Binder design against a DUF6292 family protein

The target was a DUF6292 family protein from Amycolatopsis.

Target sequence: MASSPFDAAAARGLRRYVRLVTAAVGPAVDTAAVHWDHPATACLVLTGRLRWFPGRDVALTWDGKHGWAMVLVTPATGALVALRYQGTDVLPVPQDVAAFSAGLFRDEFPGLPDPPPGRRAAHAREVARRLAAYAVPGRGRHLTGRGAAAPVHLYGVITSRRDPA

Starting minibinder: SEEEEKELEELLEKAMKAVEAYIEAVAKGEDTSAADKAPKEIMKVLEGKWSKSLPKRVAEVLKQIDRILARNQ

The predicted pose of the binder on its target:
């Protein structure tokens, strides 16, 4: 069964939103990956390390239930361990994600120690609708020459390969 | 002192390794009763050894490690 036009717009929107976040975080981003599946996820692998966790690579991860998180990569297994969550809004403006990342690299520990509680089924639809809005470049106009797909600087989901259970 | 700072960094690394080992044991379905104790004991040593002089930024790191452990229990 083909996906609905709404699902397609949300998927394009997520890729564009992550591209905007990547630009805001800047040269600290080594690679970015987006996976539109169940669940939809994104991962920005970062080039630096945190002062007090020097043996661990770090990444910013996104999903629709938790929003953005800074995660530590376990050296022995590659498993992702969440350190901090950016905030209560799962789709903060890109500059807020950049500020969150920068604060952690300054040993400030911004954001929340735990993911926000209380996600409801209607939340997922609202997130998809907000993502679909990111697929429209401002006034909804589709420019000539714009019809070419945006450059893909995102890959599939970086998974730990462990089972999803 | 430099010796104290190095010891602090080593203990923090041991605590994080113990937390990661606990998380792995949970993921594998192994008995976690002993693995659960190790990170808590290391964090108690850190708090006891530096309780009156622990730098605030290090105290924040310990809180983060404790939250990681708690979220995975």
């Amino acid at each position: 069964m083909a996906s609905s036009p709404f699902d397609a717009a949300a998927a394009r929107g997520l890729r564009r939103y992550v591209r905007l976040v990547t630009a805001a975080v800047g040269p600290a981003v080594d690679t970015a990956a987006v996976h539109w599946d169940h669940p939809a996820t994104a991962c920005l692998v970062l080039t630096g390390r945190l002062r007090w966790f020097p043996g661990r690579d770090v990444a910013l991860t996104w999903d629709g239930k938790h929003g953005w998180a800074m995660v530590l990569v376990t050296p022995a297994t590659g498993a992702l361990v969440a350190l901090r969550y950016q905030g209560t809004d799962v789709l903060p403006v890109p500059q807020d994600v950049a500020a969150f990342s920068a604060g952690l690299f300054r040993d400030e520990f911004p954001g929340l120690p735990d993911p926000p509680p209380g996600r409801r089924a209607a939340h997922a639809r609202e997130v998809a609708r907000r993502l679909a809005a990111y697929a429209v470049p401002g006034r909804g106009r589709h420019l000539t020459g714009r019809g070419a797909a945006a450059p893909v600087h995102l890959y599939g989901v970086i998974t730990s390969r462990r089972d999803p259970a | 002192s430099e010796e104290e700072e190095k010891e602090l960094e080593e203990l923090l690394e041991k605590a994080m390794k113990a937390v990661e080992a606990y998380i792995e044991a949970v993921a594998k379905g192994e008995d976690t009763s002993a693995a659960d104790k190790a990170p808590k004991e290391i964090m108690k040593v850190l708090e006891g050894k530096w309780s009156k002089s622990l730098p605030k930024r290090v105290a924040e790191v310990l809180k983060q490690i404790d939250r990681i452990l708690a979220r995975n229990q």

All structures and binding effects here were computed, and would need confirming by experiment.

Design 1. Put simply, V61Y made the binder stick less tightly in the prediction. Val61, on binder helix 3, lay against the target's Trp52, Phe53 and Phe109. Tyrosine kept these partners, but the binder's nearby Gln64 lost its contacts with target Arg84 and Phe109. The bulkier ring may have disturbed the local fit.

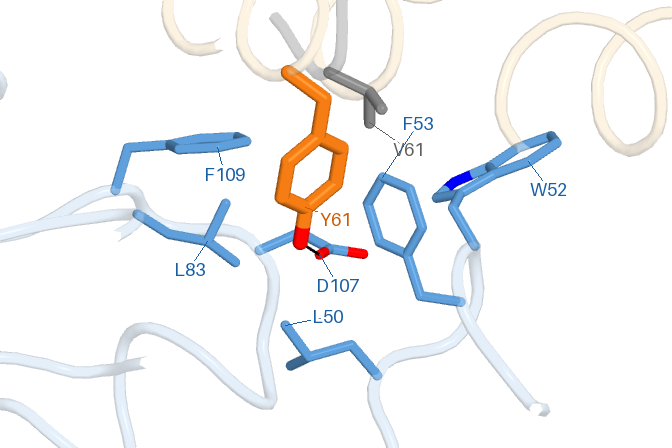
V61Y near target Trp52, Phe53 and Phe109, with the old side chain gray, the new one orange and target residues blue. In every panel, a dashed line is a polar contact in that particular model; the description keeps to bonds found in a majority of the models.

Design 2. Predicted affinity following E13K turned out much lower. Glu13, on binder helix 1, had formed a salt bridge with target Arg56. Lysine reversed the charge, and no reliable binding arrangement emerged.

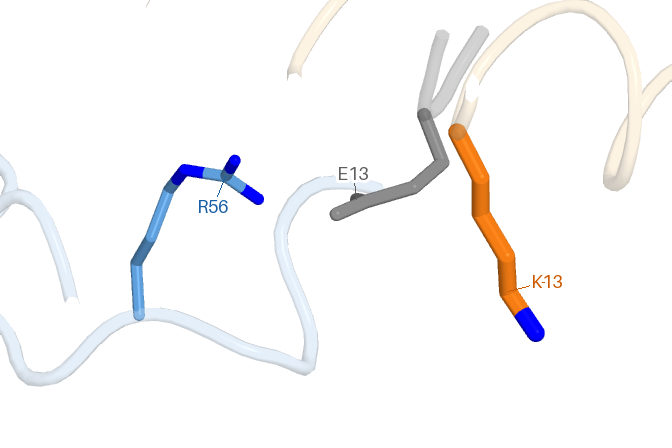
E13K near target Arg56, overlaid on the earlier design's pose.

Design 3. Following E13A, modelled binding was greatly reduced, and the binder could not be placed with confidence. Alanine removed the acid without adding a positive charge, so the starting pose probably depended on the salt bridge to target Arg56.

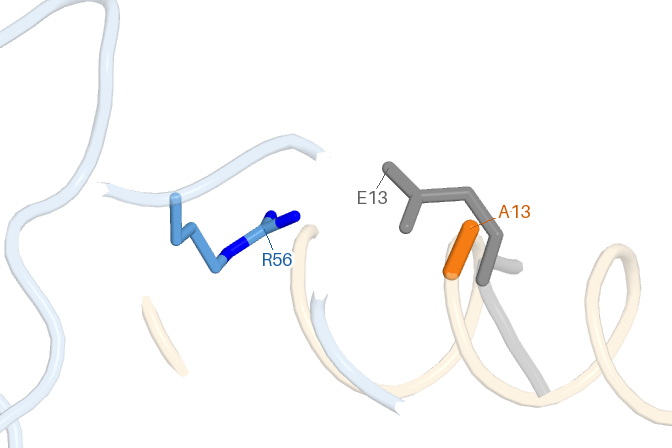
E13A beside target Arg56.

Design 4. The binder was altered by A27E and Q64T, and its predicted grip was thereby tightened. Ala27, on helix 1, had no stable partner, whereas glutamate formed a salt bridge with target Arg56 and a hydrogen bond with Thr74. On helix 3, Thr64 kept glutamine's contacts with target Leu83 and Arg84 but left Phe109. The binder shifted, its Glu13 giving up Arg56 and its Val19 meeting target Phe53. The new anchor plausibly helped, though neither mutation was tested alone. Both entered the working design.

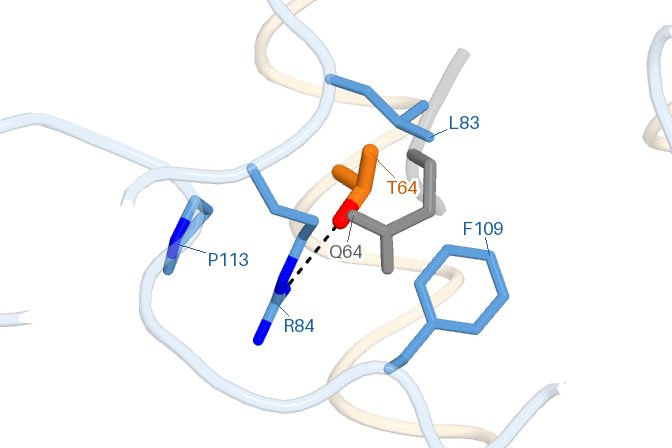
Q64T among target Leu83, Arg84 and Phe109.

Design 5. As a result of M16F, computed affinity increased. Phenylalanine touched the same target residues from helix 1 as methionine had: Trp52, Phe53 and Phe109. A rigid ring probably suited this aromatic cluster better than a flexible chain. The binder's Arg57 also gained a salt bridge with target Asp107. The mutation was carried forward.

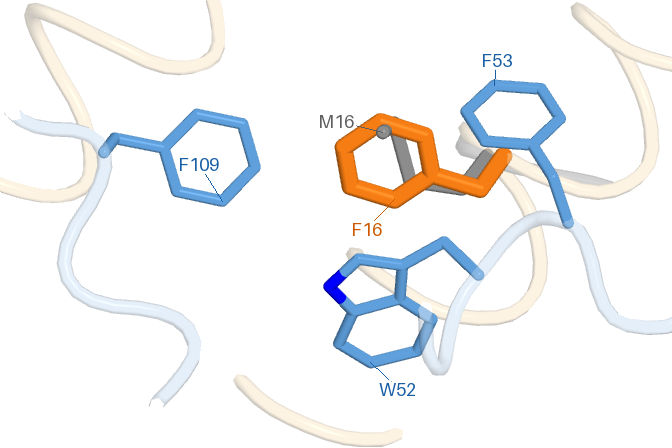
M16F against target Trp52, Phe53 and Phe109.

Design 6. The affinity of the E20D and A35L variant was estimated to be lower than that of the working design. On helix 1, Asp20 kept glutamate's salt bridge with target Arg56 and added contact with Phe53. Position 35, on helix 2, had no regular target partner before or after. These contacts did not explain the decline, although aspartate generally supports a helix less well.

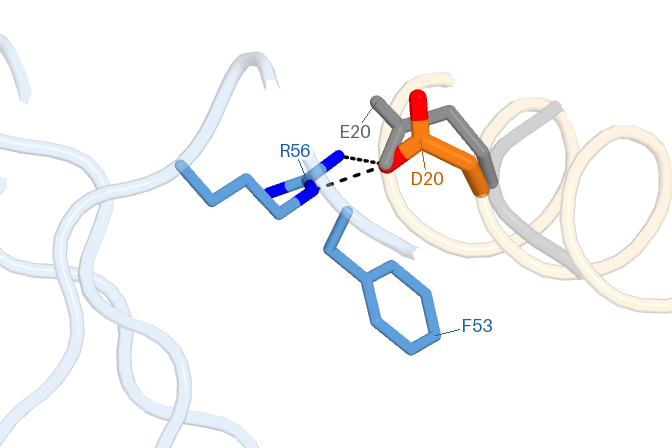
E20D beside target Phe53 and Arg56.

Design 7. Put simply, V61M left the binder sticking about as tightly as before in the model. Val61 by now touched only target Phe109, and methionine reached Trp52 as well. The site seemed to accept a longer, flexible side chain without rewarding it, and valine was retained.

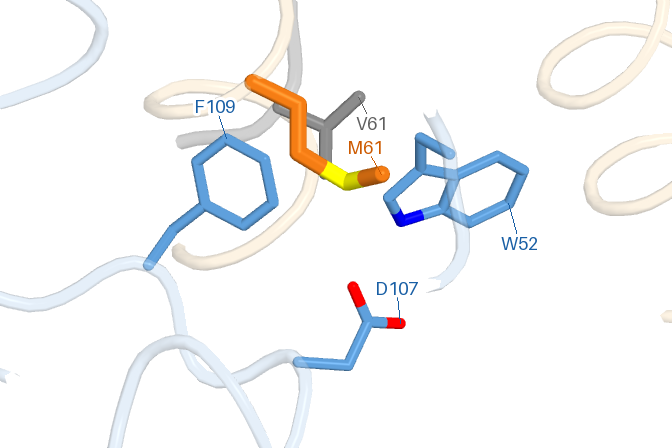
V61M near target Trp52 and Phe109.

Design 8. Computed affinity following E20V and R57I turned out far lower, with no dependable model of the complex. Glu20 had paired with target Arg56, while Arg57, on helix 3, had bonded to the side chain and backbone of target Asp107. Hydrophobic replacements could make neither salt bridge, but their separate effects remained unknown.

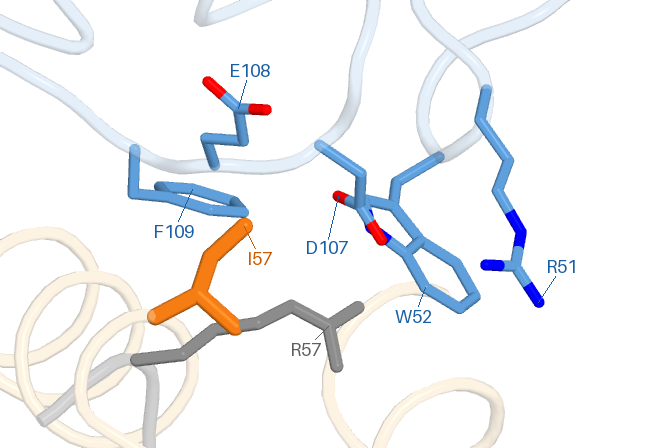
R57I near target Arg51 and Asp107, superimposed on the earlier design's pose.

Design 9. Following E27K, predicted binding was sharply reduced. Glu27 had held target Arg56 and Thr74, whereas lysine only grazed Ala79. The binder shifted, pulling its Phe16 off target Trp52 and Phe109, and its Val19 off Phe53. This single mutation suggested that the acid at position 27 helped hold helix 1 over the aromatic cluster.

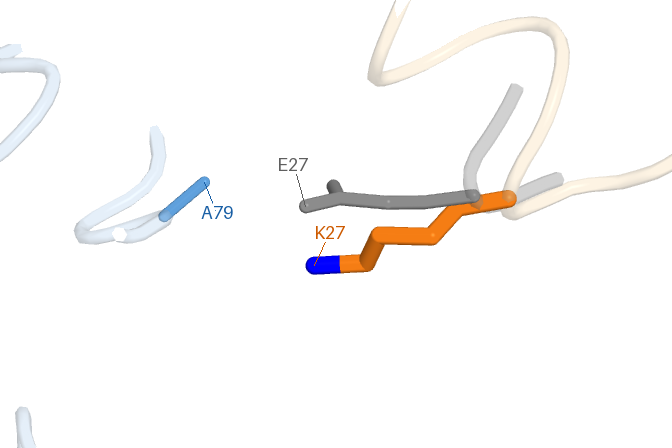
E27K near target Ala79, with the old binder overlaid on the new pose.

Design 10. The binder was altered by I23L and L46I, which tightened its modelled grip. On helix 1, Leu23 rested against target Arg56 and Val81, as isoleucine had. Position 46, on helix 2, made no lasting target contact in either form. The binder's Arg71 gained a salt bridge with target Asp114. Subtly better packing at the interface or within the binder was possible, but neither mutation could be singled out. Both joined the working design.

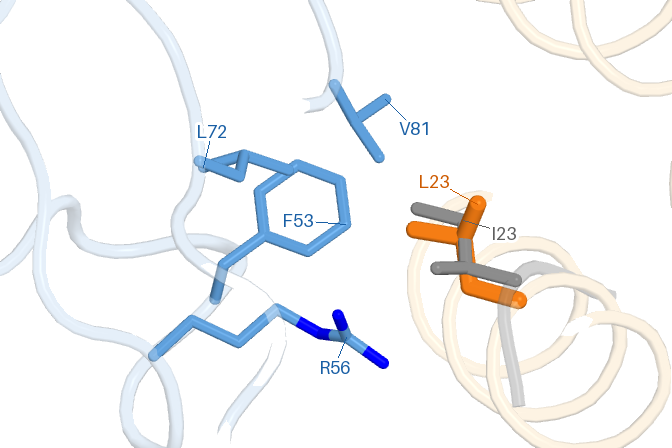
I23L beside target Arg56 and Val81.

Design 11. As a result of L23V and R71A, expected affinity decreased steeply. The shorter Val23 still touched target Arg56 but no longer reached Val81. On helix 3, Ala71 lost arginine's salt bridge with target Asp114 and its hydrogen bond to the Pro113 backbone. Either loss could have contributed.

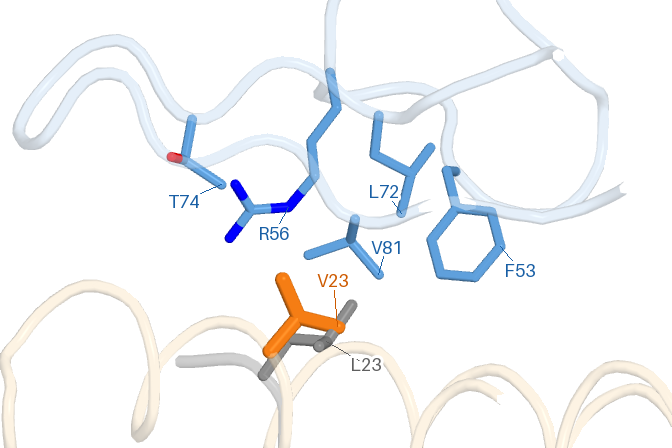
L23V near target Arg56 and Val81.

Design 12. The affinity of the L23D and V61W variant was estimated to be far below that of the working design, and its placement was uncertain. Aspartate put a charge where leucine had met target Arg56 and the nonpolar Val81. Tryptophan added bulk where valine had met target Phe109, perhaps crowding the site as tyrosine may have done.

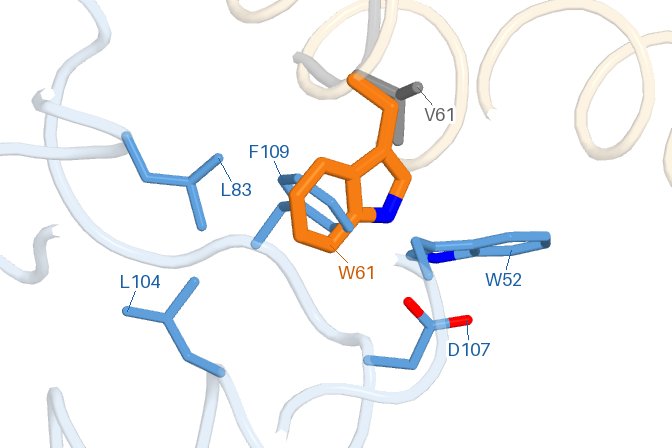
V61W near target Trp52 and Phe109, overlaid on the earlier design's pose.

Design 13. Put simply, E9R and E60Q together made the binder stick less tightly in the prediction. On helix 1, Glu9 had paired with target Arg51, but arginine found no steady partner. On helix 3, Gln60 still hydrogen-bonded to target Arg84 but lacked glutamate's salt bridge. Weaker charge complementarity was the likely cause.

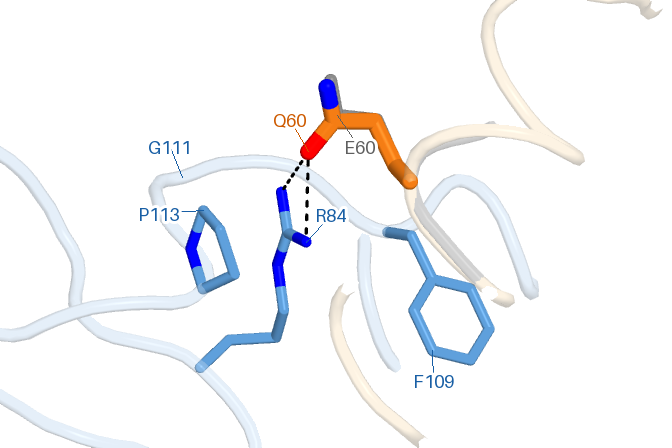
E60Q beside target Arg84.

Design 14. Modelled affinity following V19R and E27R turned out much lower, and no trustworthy pose was found. One arginine replaced a nonpolar contact with target Phe53. The other replaced the acid that held target Arg56 and Thr74, presumably bringing like charges together, consistent with the result for E27K.

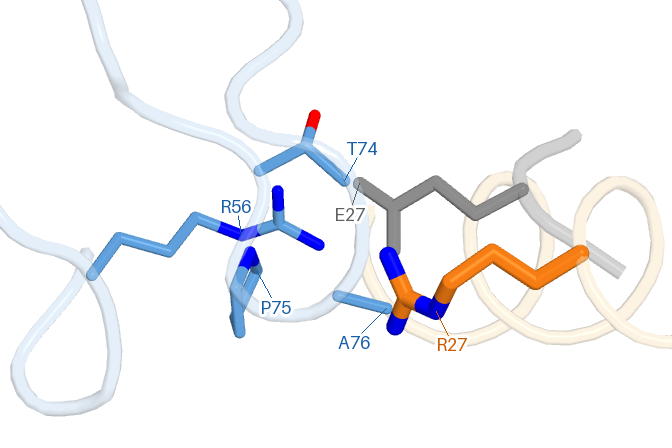
E27R near target Arg56 and Thr74, superimposed on the earlier design's pose.

Design 15. Following F16A and L23K, computed binding was severely reduced, with no convincing arrangement of the two proteins. Alanine removed the ring that had met target Trp52, Phe53 and Phe109. Lysine put a positive charge where leucine had touched target Arg56 and Val81. Both changes plausibly undermined the hydrophobic face of helix 1.

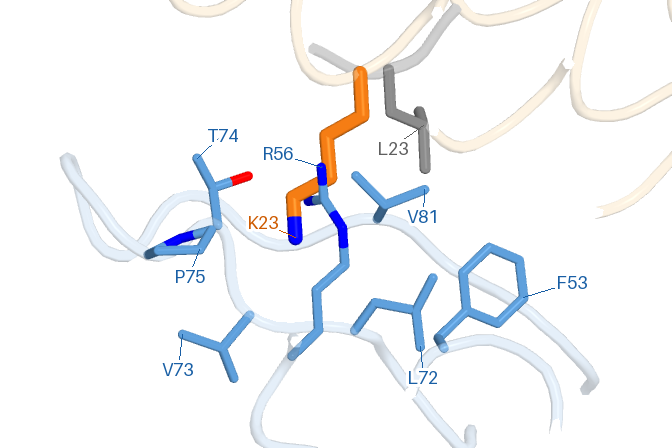
L23K near target Arg56 and Val81, overlaid on the earlier design's pose.

Design 16. The binder was altered by L23V and E27K, and its predicted grip was greatly loosened. Val23 lost leucine's hold on target Arg56 and Val81, while Lys27 left Arg56 and Thr74 and merely brushed Ala79. The binder again shifted its Phe16 away from target Trp52 and Phe109. E27K had done this alone, so the share due to valine was unclear.

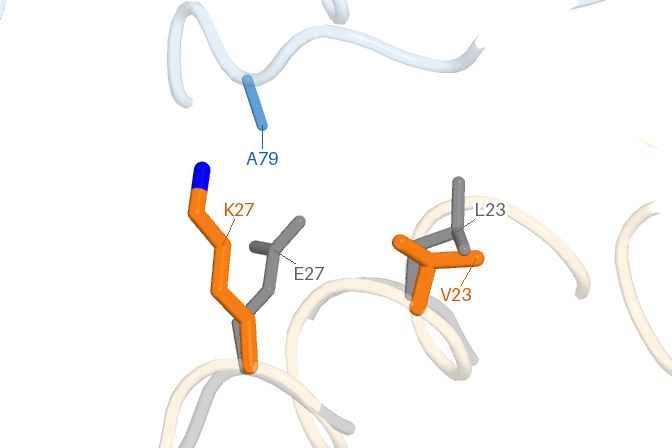
E27K and L23V with target Ala79, the old binder overlaid on the new pose.

Design 17. As a result of E20R, computed affinity roughly held. Arginine gave up the salt bridge with target Arg56, but hydrogen-bonded to the Trp52 backbone and leaned on Phe53. These contacts may have compensated, suggesting that an acid was not essential here. The working design kept glutamate.

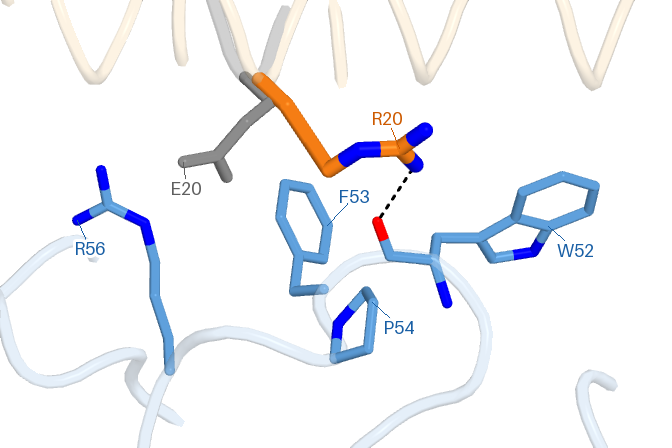
E20R near target Trp52, Phe53 and Arg56.

Design 10 was the best overall. It carried M16F, I23L, A27E, L46I and Q64T, had a confidently modelled interface, and was predicted to bind far better than the starting binder.

Final sequence: SEEEEKELEELLEKAFKAVEAYLEAVEKGEDTSAADKAPKEIMKVIEGKWSKSLPKRVAEVLKTIDRILARNQ

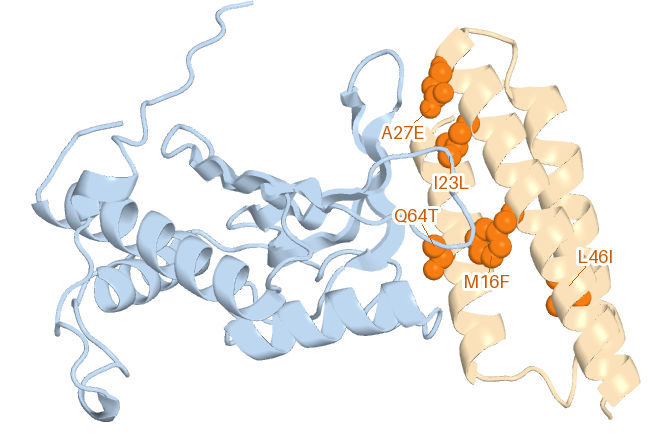
The final complex, with the target pale blue, the binder pale orange and side chains that differ from the start as orange spheres.

The predictions favored a nonpolar face on binder helix 1, with Phe16 against the target's Trp52, Phe53 and Phe109, Val19 on Phe53, and Leu23 reaching Val81. They also favored an acid at position 27, paired with target Arg56 and Thr74. Glu13 was important in the starting pose, while position 20 later tolerated arginine in place of glutamate.

Around this core, the favored design matched the target's charges: Glu9 with Arg51, Glu60 with Arg84, Arg57 with Asp107, and Arg67 and Arg71 with Asp114. None of these pairs was tested alone. On helix 3, Thr64 lay against target Leu83 and Arg84, and position 61 accepted valine or methionine.

The predictions argued against a positive charge at 27 and a large aromatic ring at 61. On the evidence of paired mutations only, they also disfavored shrinking 16 or 23, charging 19 or 23, and removing the outer salt bridges.